The target is the ribosomal protein S18 acetylase RimI-like enzyme from Stappiaceae.

Target sequence: MARPRIGSNRSPMRTMQVRQTRGQGGMEFYLRRLAEADLAVYKALRLEALRDHPDAFGTSFEEAVGLPDTVFEQQLRSNLILGGGFEEERFDAFAGFVVPPEEKVRHKGIIWGVYARPEVRRAGLAKALIQTIIDAVQGGIEQIQLSVGAGNGPAERLYRSLGFEPYGLEKNALKTGGRYIDEILMVLHMRQD

Starting minibinder sequence: MIRNYDYYFFLAAFIEAVELTKANPNGDPELSSKVREFFEFAKVQGKRFGMEDEVVETESKLL

Here is the predicted structure of the unmutated complex.
Amino acid sequence: MARPRIGSNRSPMRTMQVRQTRGQGGMEFYLRRLAEADLAVYKALRLEALRDHPDAFGTSFEEAVGLPDTVFEQQLRSNLILGGGFEEERFDAFAGFVVPPEEKVRHKGIIWGVYARPEVRRAGLAKALIQTIIDAVQGGIEQIQLSVGAGNGPAERLYRSLGFEPYGLEKNALKTGGRYIDEILMVLHMRQD
Amino acid sequence: MIRNYDYYFFLAAFIEAVELTKANPNGDPELSSKVREFFEFAKVQGKRFGMEDEVVETESKLL
């Protein structure tokens, strides 16, 4: 059975170590792919995001906190998950990317789980993470999709600044806290060289 | 069926369960434990996508 793998030998992201990149305002970011050895920090960031921002993610904190470590390890193996922060090996943000396993849709990818701790927001770290993913999958992926809450103007503007455009609206996409959240479905069509 | 991250997360777990089962012909306890965890997760997520019966049937045929 074929496994979809991000970061294969054809992807520079699998072999990346620490990357230093300059953020907005002249701050330097350190970005790298998280692997199974980073389980503890990845799990902590993922659960923190789900707990503190239930409106932003489809998975609930209650569902995720009960999951065994093997599920988080599988995410790290089968996804391109980038961690980032202002210090080497200190991660205060992450973004995930997955390629569907089905043959007819393997030309697509999905960005998910974009999260940055409050202390590191508005400094361009999330944009740098997503741009790094876009660059890493250029040439193999023809479109990238994501969803964003309809009331989340800052996130929508961030994705538009990266070239994402809306292609649909999923009414009542999430039900949380006795409320419904519509989600804007967005797509980036990759340049084909 | 909506093909979003949650669907592919489910599908990846289901594929992992099948692959681990095939990699464990001798019933190694550690691998068997991981297989059970993945099948249980896949059953729970499969309900969301109308695929619980397929997961259960696959588990039954392999285990």

The structures are computed rather than measured, as is every verdict on whether a change strengthens, weakens or maintains binding.

The first trial changes glutamate 37 to lysine in the binder's second helix. The starting design has no reliable placement on the target, so no contacts can be assigned to Glu37. The predicted outcome for engagement of the target is a loss. The variant cannot be placed either, which leaves the cost of this charge reversal without a structural explanation. The starting design remains the incumbent.

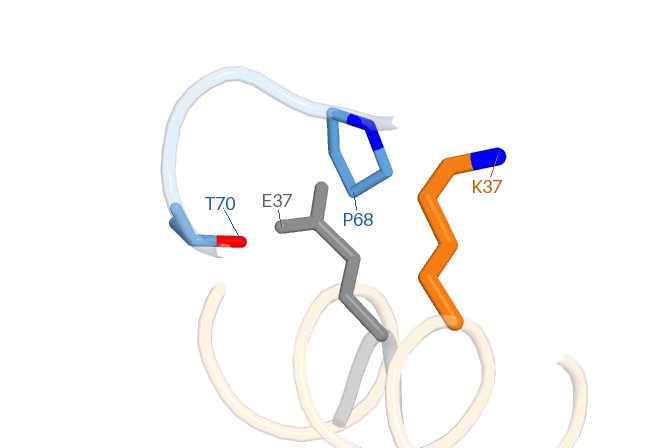
Binder glutamate 37 to lysine near target Pro68 and Thr70, with the old side chain gray, the new one orange and the target's residues blue. Throughout, dashed lines are the polar contacts of just the one model drawn; only those that persist from model to model count as bonds in the text.

The next trial changes tyrosine 8 to glutamate in the binder's first helix, where the tyrosine's partners are likewise unknown. With this change, the binder may well bind less avidly, according to the prediction. No dependable pose emerges, so either the missing ring or the added charge could be responsible. Tyr8 stays.

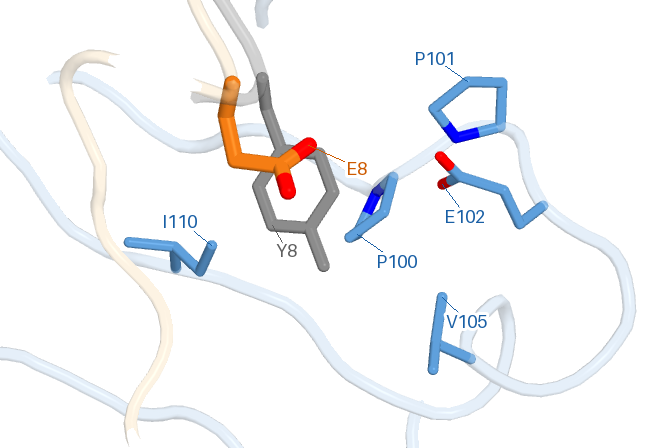
Binder tyrosine 8 to glutamate, with target Pro100, Pro101, Glu102, Val105 and Ile110.

At the same position, still without defined contacts, another trial changes tyrosine 8 to histidine. This is expected to weaken binding, and the incumbent stands. The placement remains uncertain, but since a smaller, more polar ring and a carboxylate both fall short, the position may prefer a large aromatic side chain.

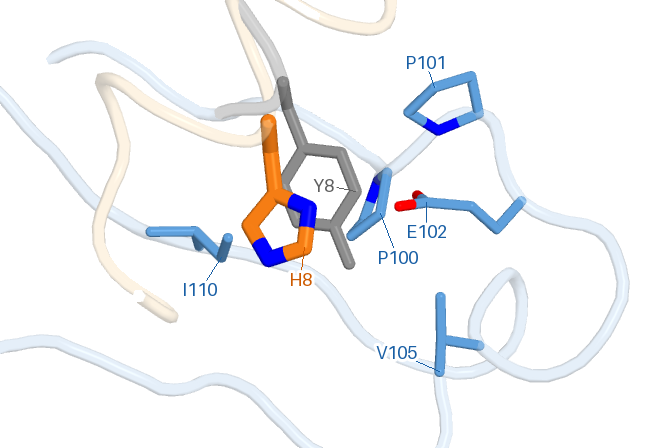
Binder tyrosine 8 to histidine, with target Pro100, Pro101, Glu102, Val105 and Ile110.

Farther along the binder's first helix comes glutamate 19 to tryptophan, replacing an acid whose partners are undetermined. The computed result is poorer engagement of the target. The bulky indole brings no settled pose, and there are no contacts to explain the decline. Glu19 is retained.

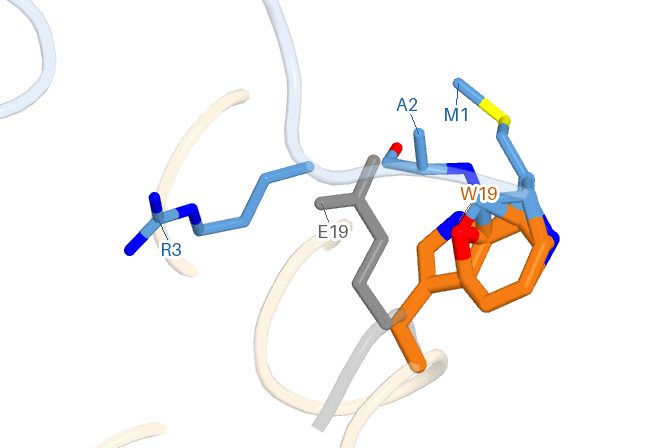
Binder glutamate 19 to tryptophan, beside target Met1, Ala2 and Arg3.

In the binder's N-terminal loop, isoleucine 2 to valine shortens a branched side chain with no assignable contacts. The modelled binder may well hold the target just as before. Its position is still unresolved, and the extra carbon of isoleucine appears to matter little. The incumbent keeps Ile2.

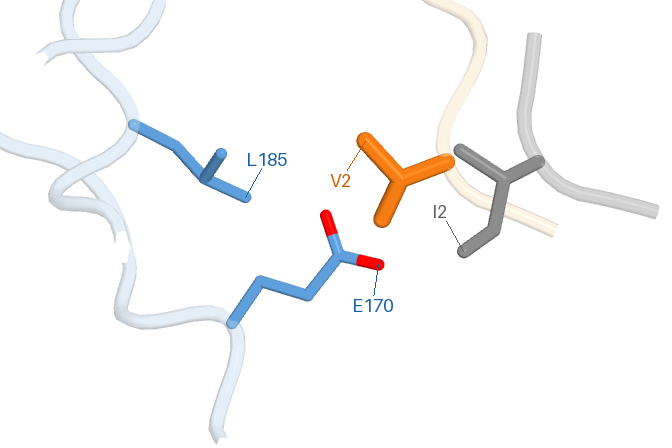
Binder isoleucine 2 to valine, with target Glu170 and Leu185.

The following trial changes alanine 12 to tyrosine, midway along the binder's first helix, where the alanine has no established partners. This is expected to improve binding greatly. The binder now takes a well-defined pose, with Tyr12 lying against target Pro4, Ser78, Val98 and Pro101 and hydrogen bonding to the backbone of target Val99. The ring probably fills a largely nonpolar site that a methyl group cannot, while the hydroxyl fixes its orientation. This variant becomes the incumbent.

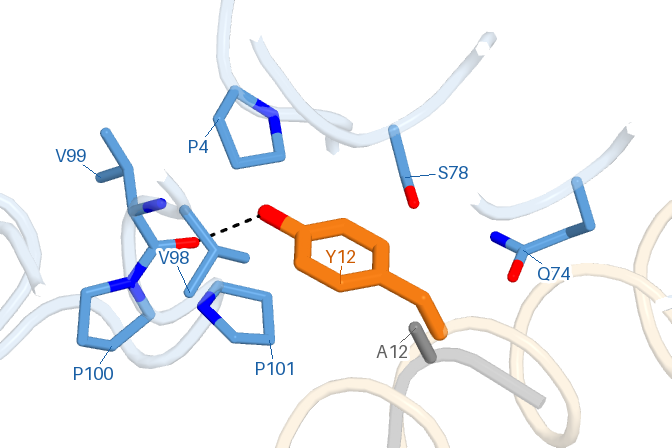
Binder alanine 12 to tyrosine, among target Pro4, Ser78, Val98, Val99 and Pro101.

On that background, a trial changes isoleucine 2 to arginine. The binder's Ile2 only grazes target Gln145. The predicted effect on engagement is an improvement. Arg2 hydrogen bonds to target Tyr167, forms a salt bridge with target Glu170 and rests on target Leu185. Its length and charged tip likely reach polar partners that neither isoleucine nor valine can use. Arg2 is carried forward with Tyr12.

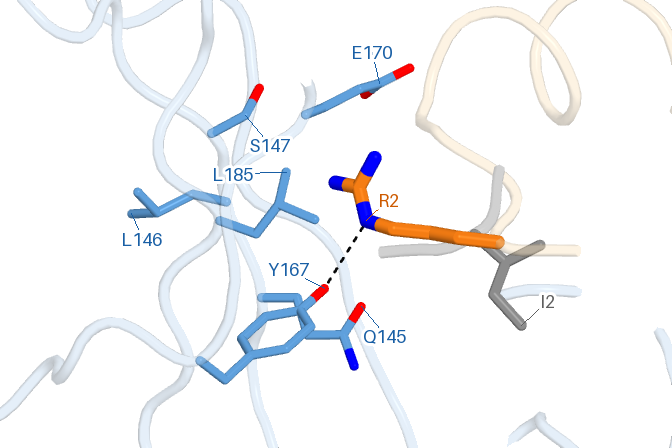
Binder isoleucine 2 to arginine, with target Gln145, Tyr167, Glu170 and Leu185.

Next is serine 33 to arginine in the binder's second helix, where the serine makes no lasting contact with the target. With arginine here, the binder is predicted to bind more avidly. Arg33 only brushes target Thr70, which hardly accounts for the gain. Better helix propensity or longer-range attraction to the target's acidic residues might contribute. Arg33 joins the incumbent.

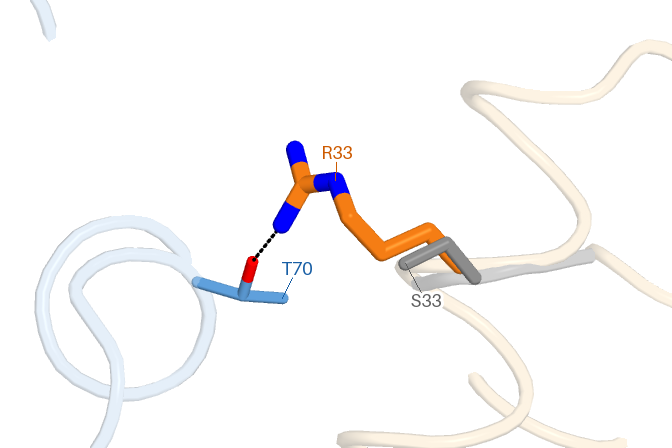
Binder serine 33 to arginine, near target Thr70.

Tyrosine 5 to glutamate alters the start of the binder's first helix. Tyr5 leans on target Trp112 and hydrogen bonds to the backbone of target Gly58 and Thr59, as well as to the Thr59 side chain. The change is expected to leave binding about as it is. Glu5 keeps only the Trp112 contact, and binder Phe9 leaves target Gln75. However, binder Arg3 gains a salt bridge with target Glu102, and binder Asp6 a hydrogen bond to target Thr59, which may offset the losses. Tyr5 stays.

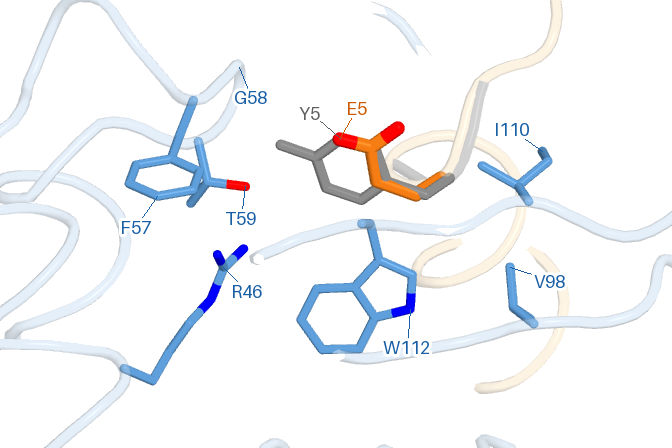
Binder tyrosine 5 to glutamate, with target Arg46, Gly58, Thr59 and Trp112.

The next trial changes lysine 34 to serine in the binder's second helix, where Lys34 lies against target Thr70. The computed outcome for engagement is a loss. Ser34 scarcely reaches that threonine. Elsewhere, binder Tyr5 loses its bond to the side chain of target Thr59, and binder Tyr12 and Ile15 part from target Pro4 and Met1, respectively. The long lysine may help seat the whole binder, and it is kept.

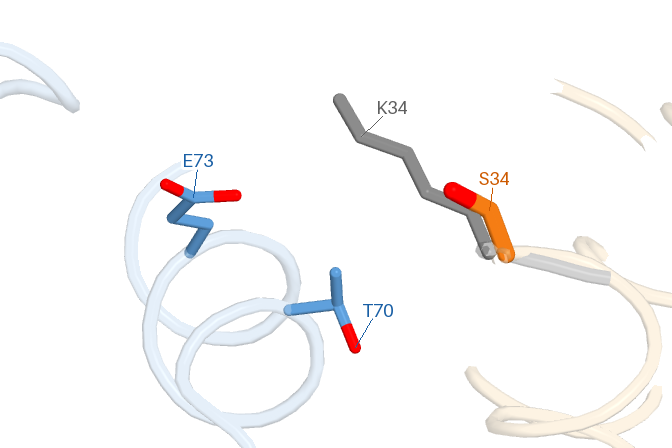
Binder lysine 34 to serine, with target Thr70 and Glu73.

Tyrosine 12 to asparagine replaces the binder ring that sits among target Pro4, Ser78, Val98 and Pro101 and bonds to the target's Val99 backbone. As modelled, this binder may well hold the target less avidly. Asn12 retains only the Ser78 contact. Binder Tyr5 trades its hydrogen bonds with target Gly58 and Thr59 for bonding to target Gln75, and binder Tyr8 picks up target Glu102. Like alanine, asparagine seems too small to span the site, so the incumbent keeps Tyr12.

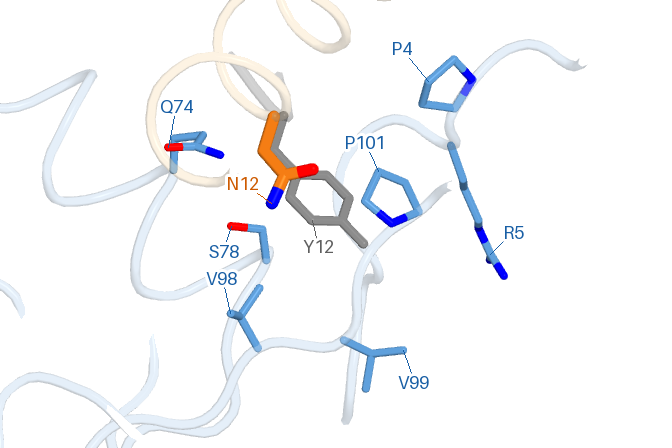
Binder tyrosine 12 to asparagine, among target Pro4, Ser78, Val98, Val99 and Pro101.

In the binder's third helix, a trial changes methionine 51 to glutamate. Met51 has no persistent contact with the target. The change is expected to weaken binding severely, and the variant can no longer be placed reliably. Interface contacts do not explain this. One possibility is that methionine supports the packing of the binder's own helices, which a charge would disturb. Met51 remains.

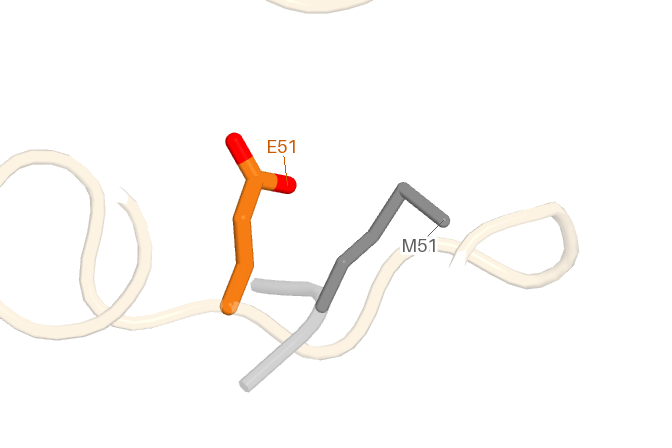
Binder methionine 51 to glutamate, with the variant laid onto the incumbent's pose and no target residue close enough to draw.

Asparagine 4 to isoleucine falls just before the binder's first helix, where Asn4 lightly touches target Ile110 and Ser147. The predicted consequence for engagement is a large loss. Ile4 settles against target Ile110 and binder Asp6 gains a hydrogen bond to target Thr59, but binder Tyr5 loses its bonds to that threonine and binder Arg2 leaves target Leu185. Asparagine often caps the start of a helix, which isoleucine cannot do, so the change may distort this segment. Asn4 is retained.

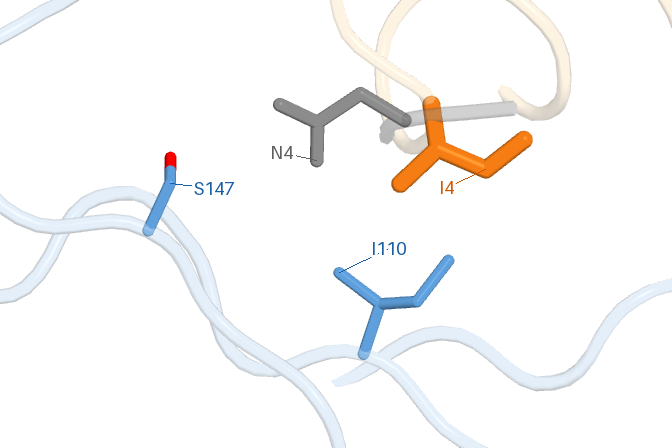
Binder asparagine 4 to isoleucine, with target Ile110 and Ser147.

Back in the binder's second helix, a trial changes phenylalanine 38 to leucine. Phe38 rests on target Thr70 and Gln74. With leucine, the binder is expected to bind more avidly. Leu38 touches the same residues, so its partners alone do not explain the gain. A smaller hydrophobic side chain may simply fit more comfortably against the target helix. Leu38 enters the incumbent alongside Arg2, Tyr12 and Arg33.

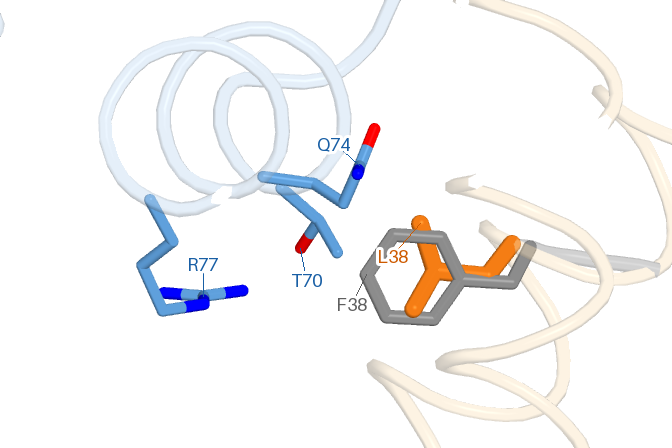
Binder phenylalanine 38 to leucine, with target Thr70, Gln74 and Arg77.

Leucine 11 to alanine trims a side chain in the binder's first helix that contacts target Pro101. This is predicted to leave binding essentially unchanged. Ala11 gives up the proline and only skims target Met1. The leucine's contact is probably dispensable because the binder's Tyr8, Tyr12 and Ile15 also cover that proline. With no gain, Leu11 stays.

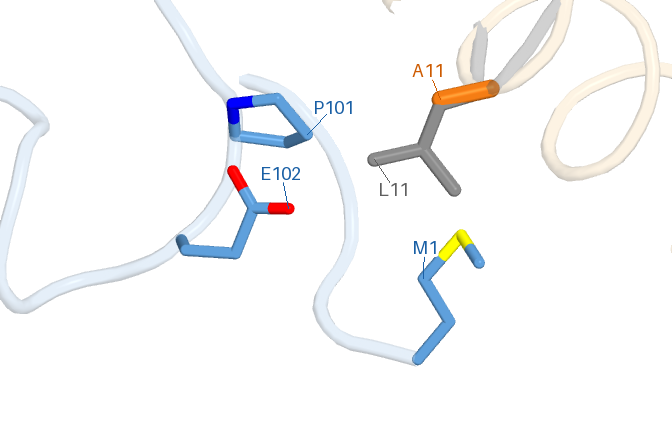
Binder leucine 11 to alanine, with target Met1, Pro101 and Glu102.

Another trial changes tyrosine 5 to tryptophan. In the incumbent, Tyr5 bonds to the backbone of target Gly58 and Thr59 and lies against target Trp112. The modelled outcome for engagement is no appreciable change. Trp5 packs against Gly58 and Trp112 of the target without those hydrogen bonds. Tyrosine, glutamate and tryptophan all touch Trp112 and fare alike, suggesting that other contacts can stand in for the hydroxyl's bonds. The incumbent is unchanged.

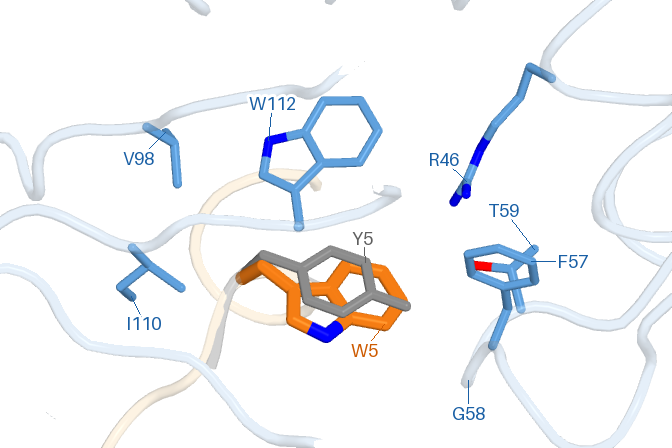
Binder tyrosine 5 to tryptophan, with target Phe57, Gly58, Thr59 and Trp112.

Isoleucine 15 to valine shortens a residue of the binder's first helix that meets target Met1, Pro4 and Pro101. By prediction, the binder may well bind much as before. Val15 has no sustained contact with the target, which implies that the isoleucine's packing adds little, perhaps because the target's N-terminus is flexible. Ile15 is kept.

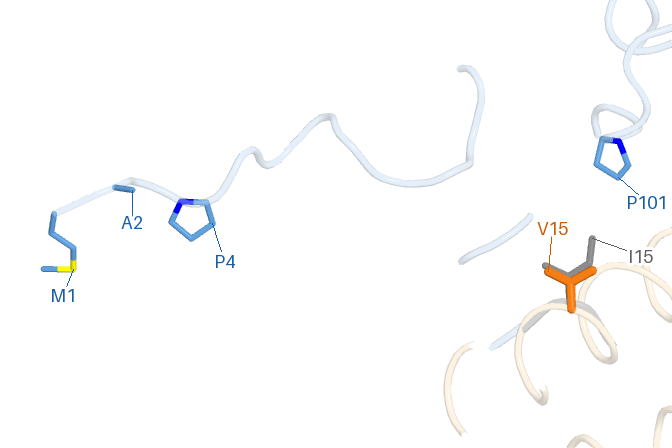
Binder isoleucine 15 to valine, with target Met1, Ala2, Pro4 and Pro101.

Glutamate 37 to arginine reverses a charge on the binder's second helix, where Glu37 lies against target Pro68 and Thr70 and hydrogen bonds to the threonine. The change is expected to weaken binding sharply. Arg37 keeps the packing but loses the bond. Binder Tyr5 also shifts from the backbone of target Gly58 and Thr59 to target Gln75, and binder Phe9 from target Trp112 to Val71. Since lysine also did worse here, the position likely needs an acidic hydrogen bond acceptor, which would suit the start of a target helix. Glu37 stays.

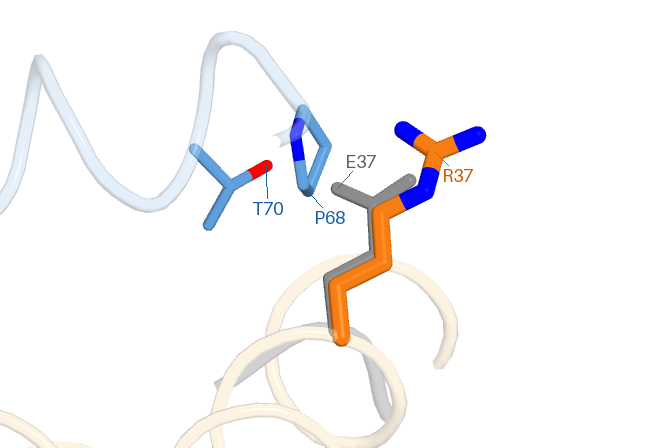
Binder glutamate 37 to arginine, with target Pro68 and Thr70.

The best design overall combines isoleucine 2 to arginine, alanine 12 to tyrosine, serine 33 to arginine and phenylalanine 38 to leucine. It has a confidently modelled interface and is predicted to bind far better than the starting design.

Its sequence: MRRNYDYYFFLYAFIEAVELTKANPNGDPELSRKVRELFEFAKVQGKRFGMEDEVVETESKLL

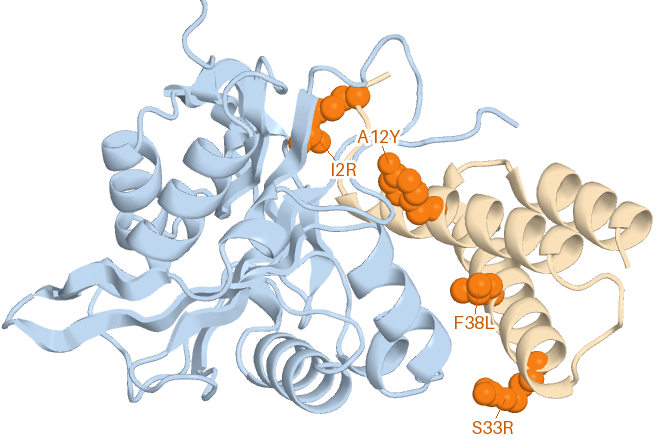
The whole final complex, with the target pale blue, the binder pale orange and the side chains that differ from the start as orange spheres.

The predictions favor, above all, a tyrosine at binder position 12, large enough to lie against target Val98 and Pro101 and able to bond to the backbone of target Val99. Alanine and asparagine are poorer there. Other aromatics extend that face of the binder: Tyr8 covers target Val98, Pro100, Pro101 and Ile110, and Phe9 meets target Gln75 and Trp112. Glutamate and histidine are disfavored at position 8, though both were tried only before the pose was defined. At binder position 2, arginine reaching toward target Tyr167 is preferred to a short hydrophobic residue, although its salt bridge with target Glu170 is absent from the final model.

Along the target helix that includes Thr70, the predictions favor glutamate at binder position 37, a long lysine at 34, leucine over phenylalanine at 38 and arginine over serine at 33. In the final model, binder Lys34 pairs with target Glu73, binder Glu16 pairs with target Arg77, and binder Phe41 covers target Leu67 and Val71. Binder positions 9, 16 and 41 were never varied, so their roles rest on contacts alone, while positions 5, 11 and 15 tolerate the substitutions tried. The changes to avoid in the binder are a positive charge at 37, serine at 34, tryptophan at 19, isoleucine at 4 and glutamate at 51. The last two carry large predicted costs even though the original residues have little or no contact with the target, so side chains that may hold the binder in shape deserve as much care as those at the interface.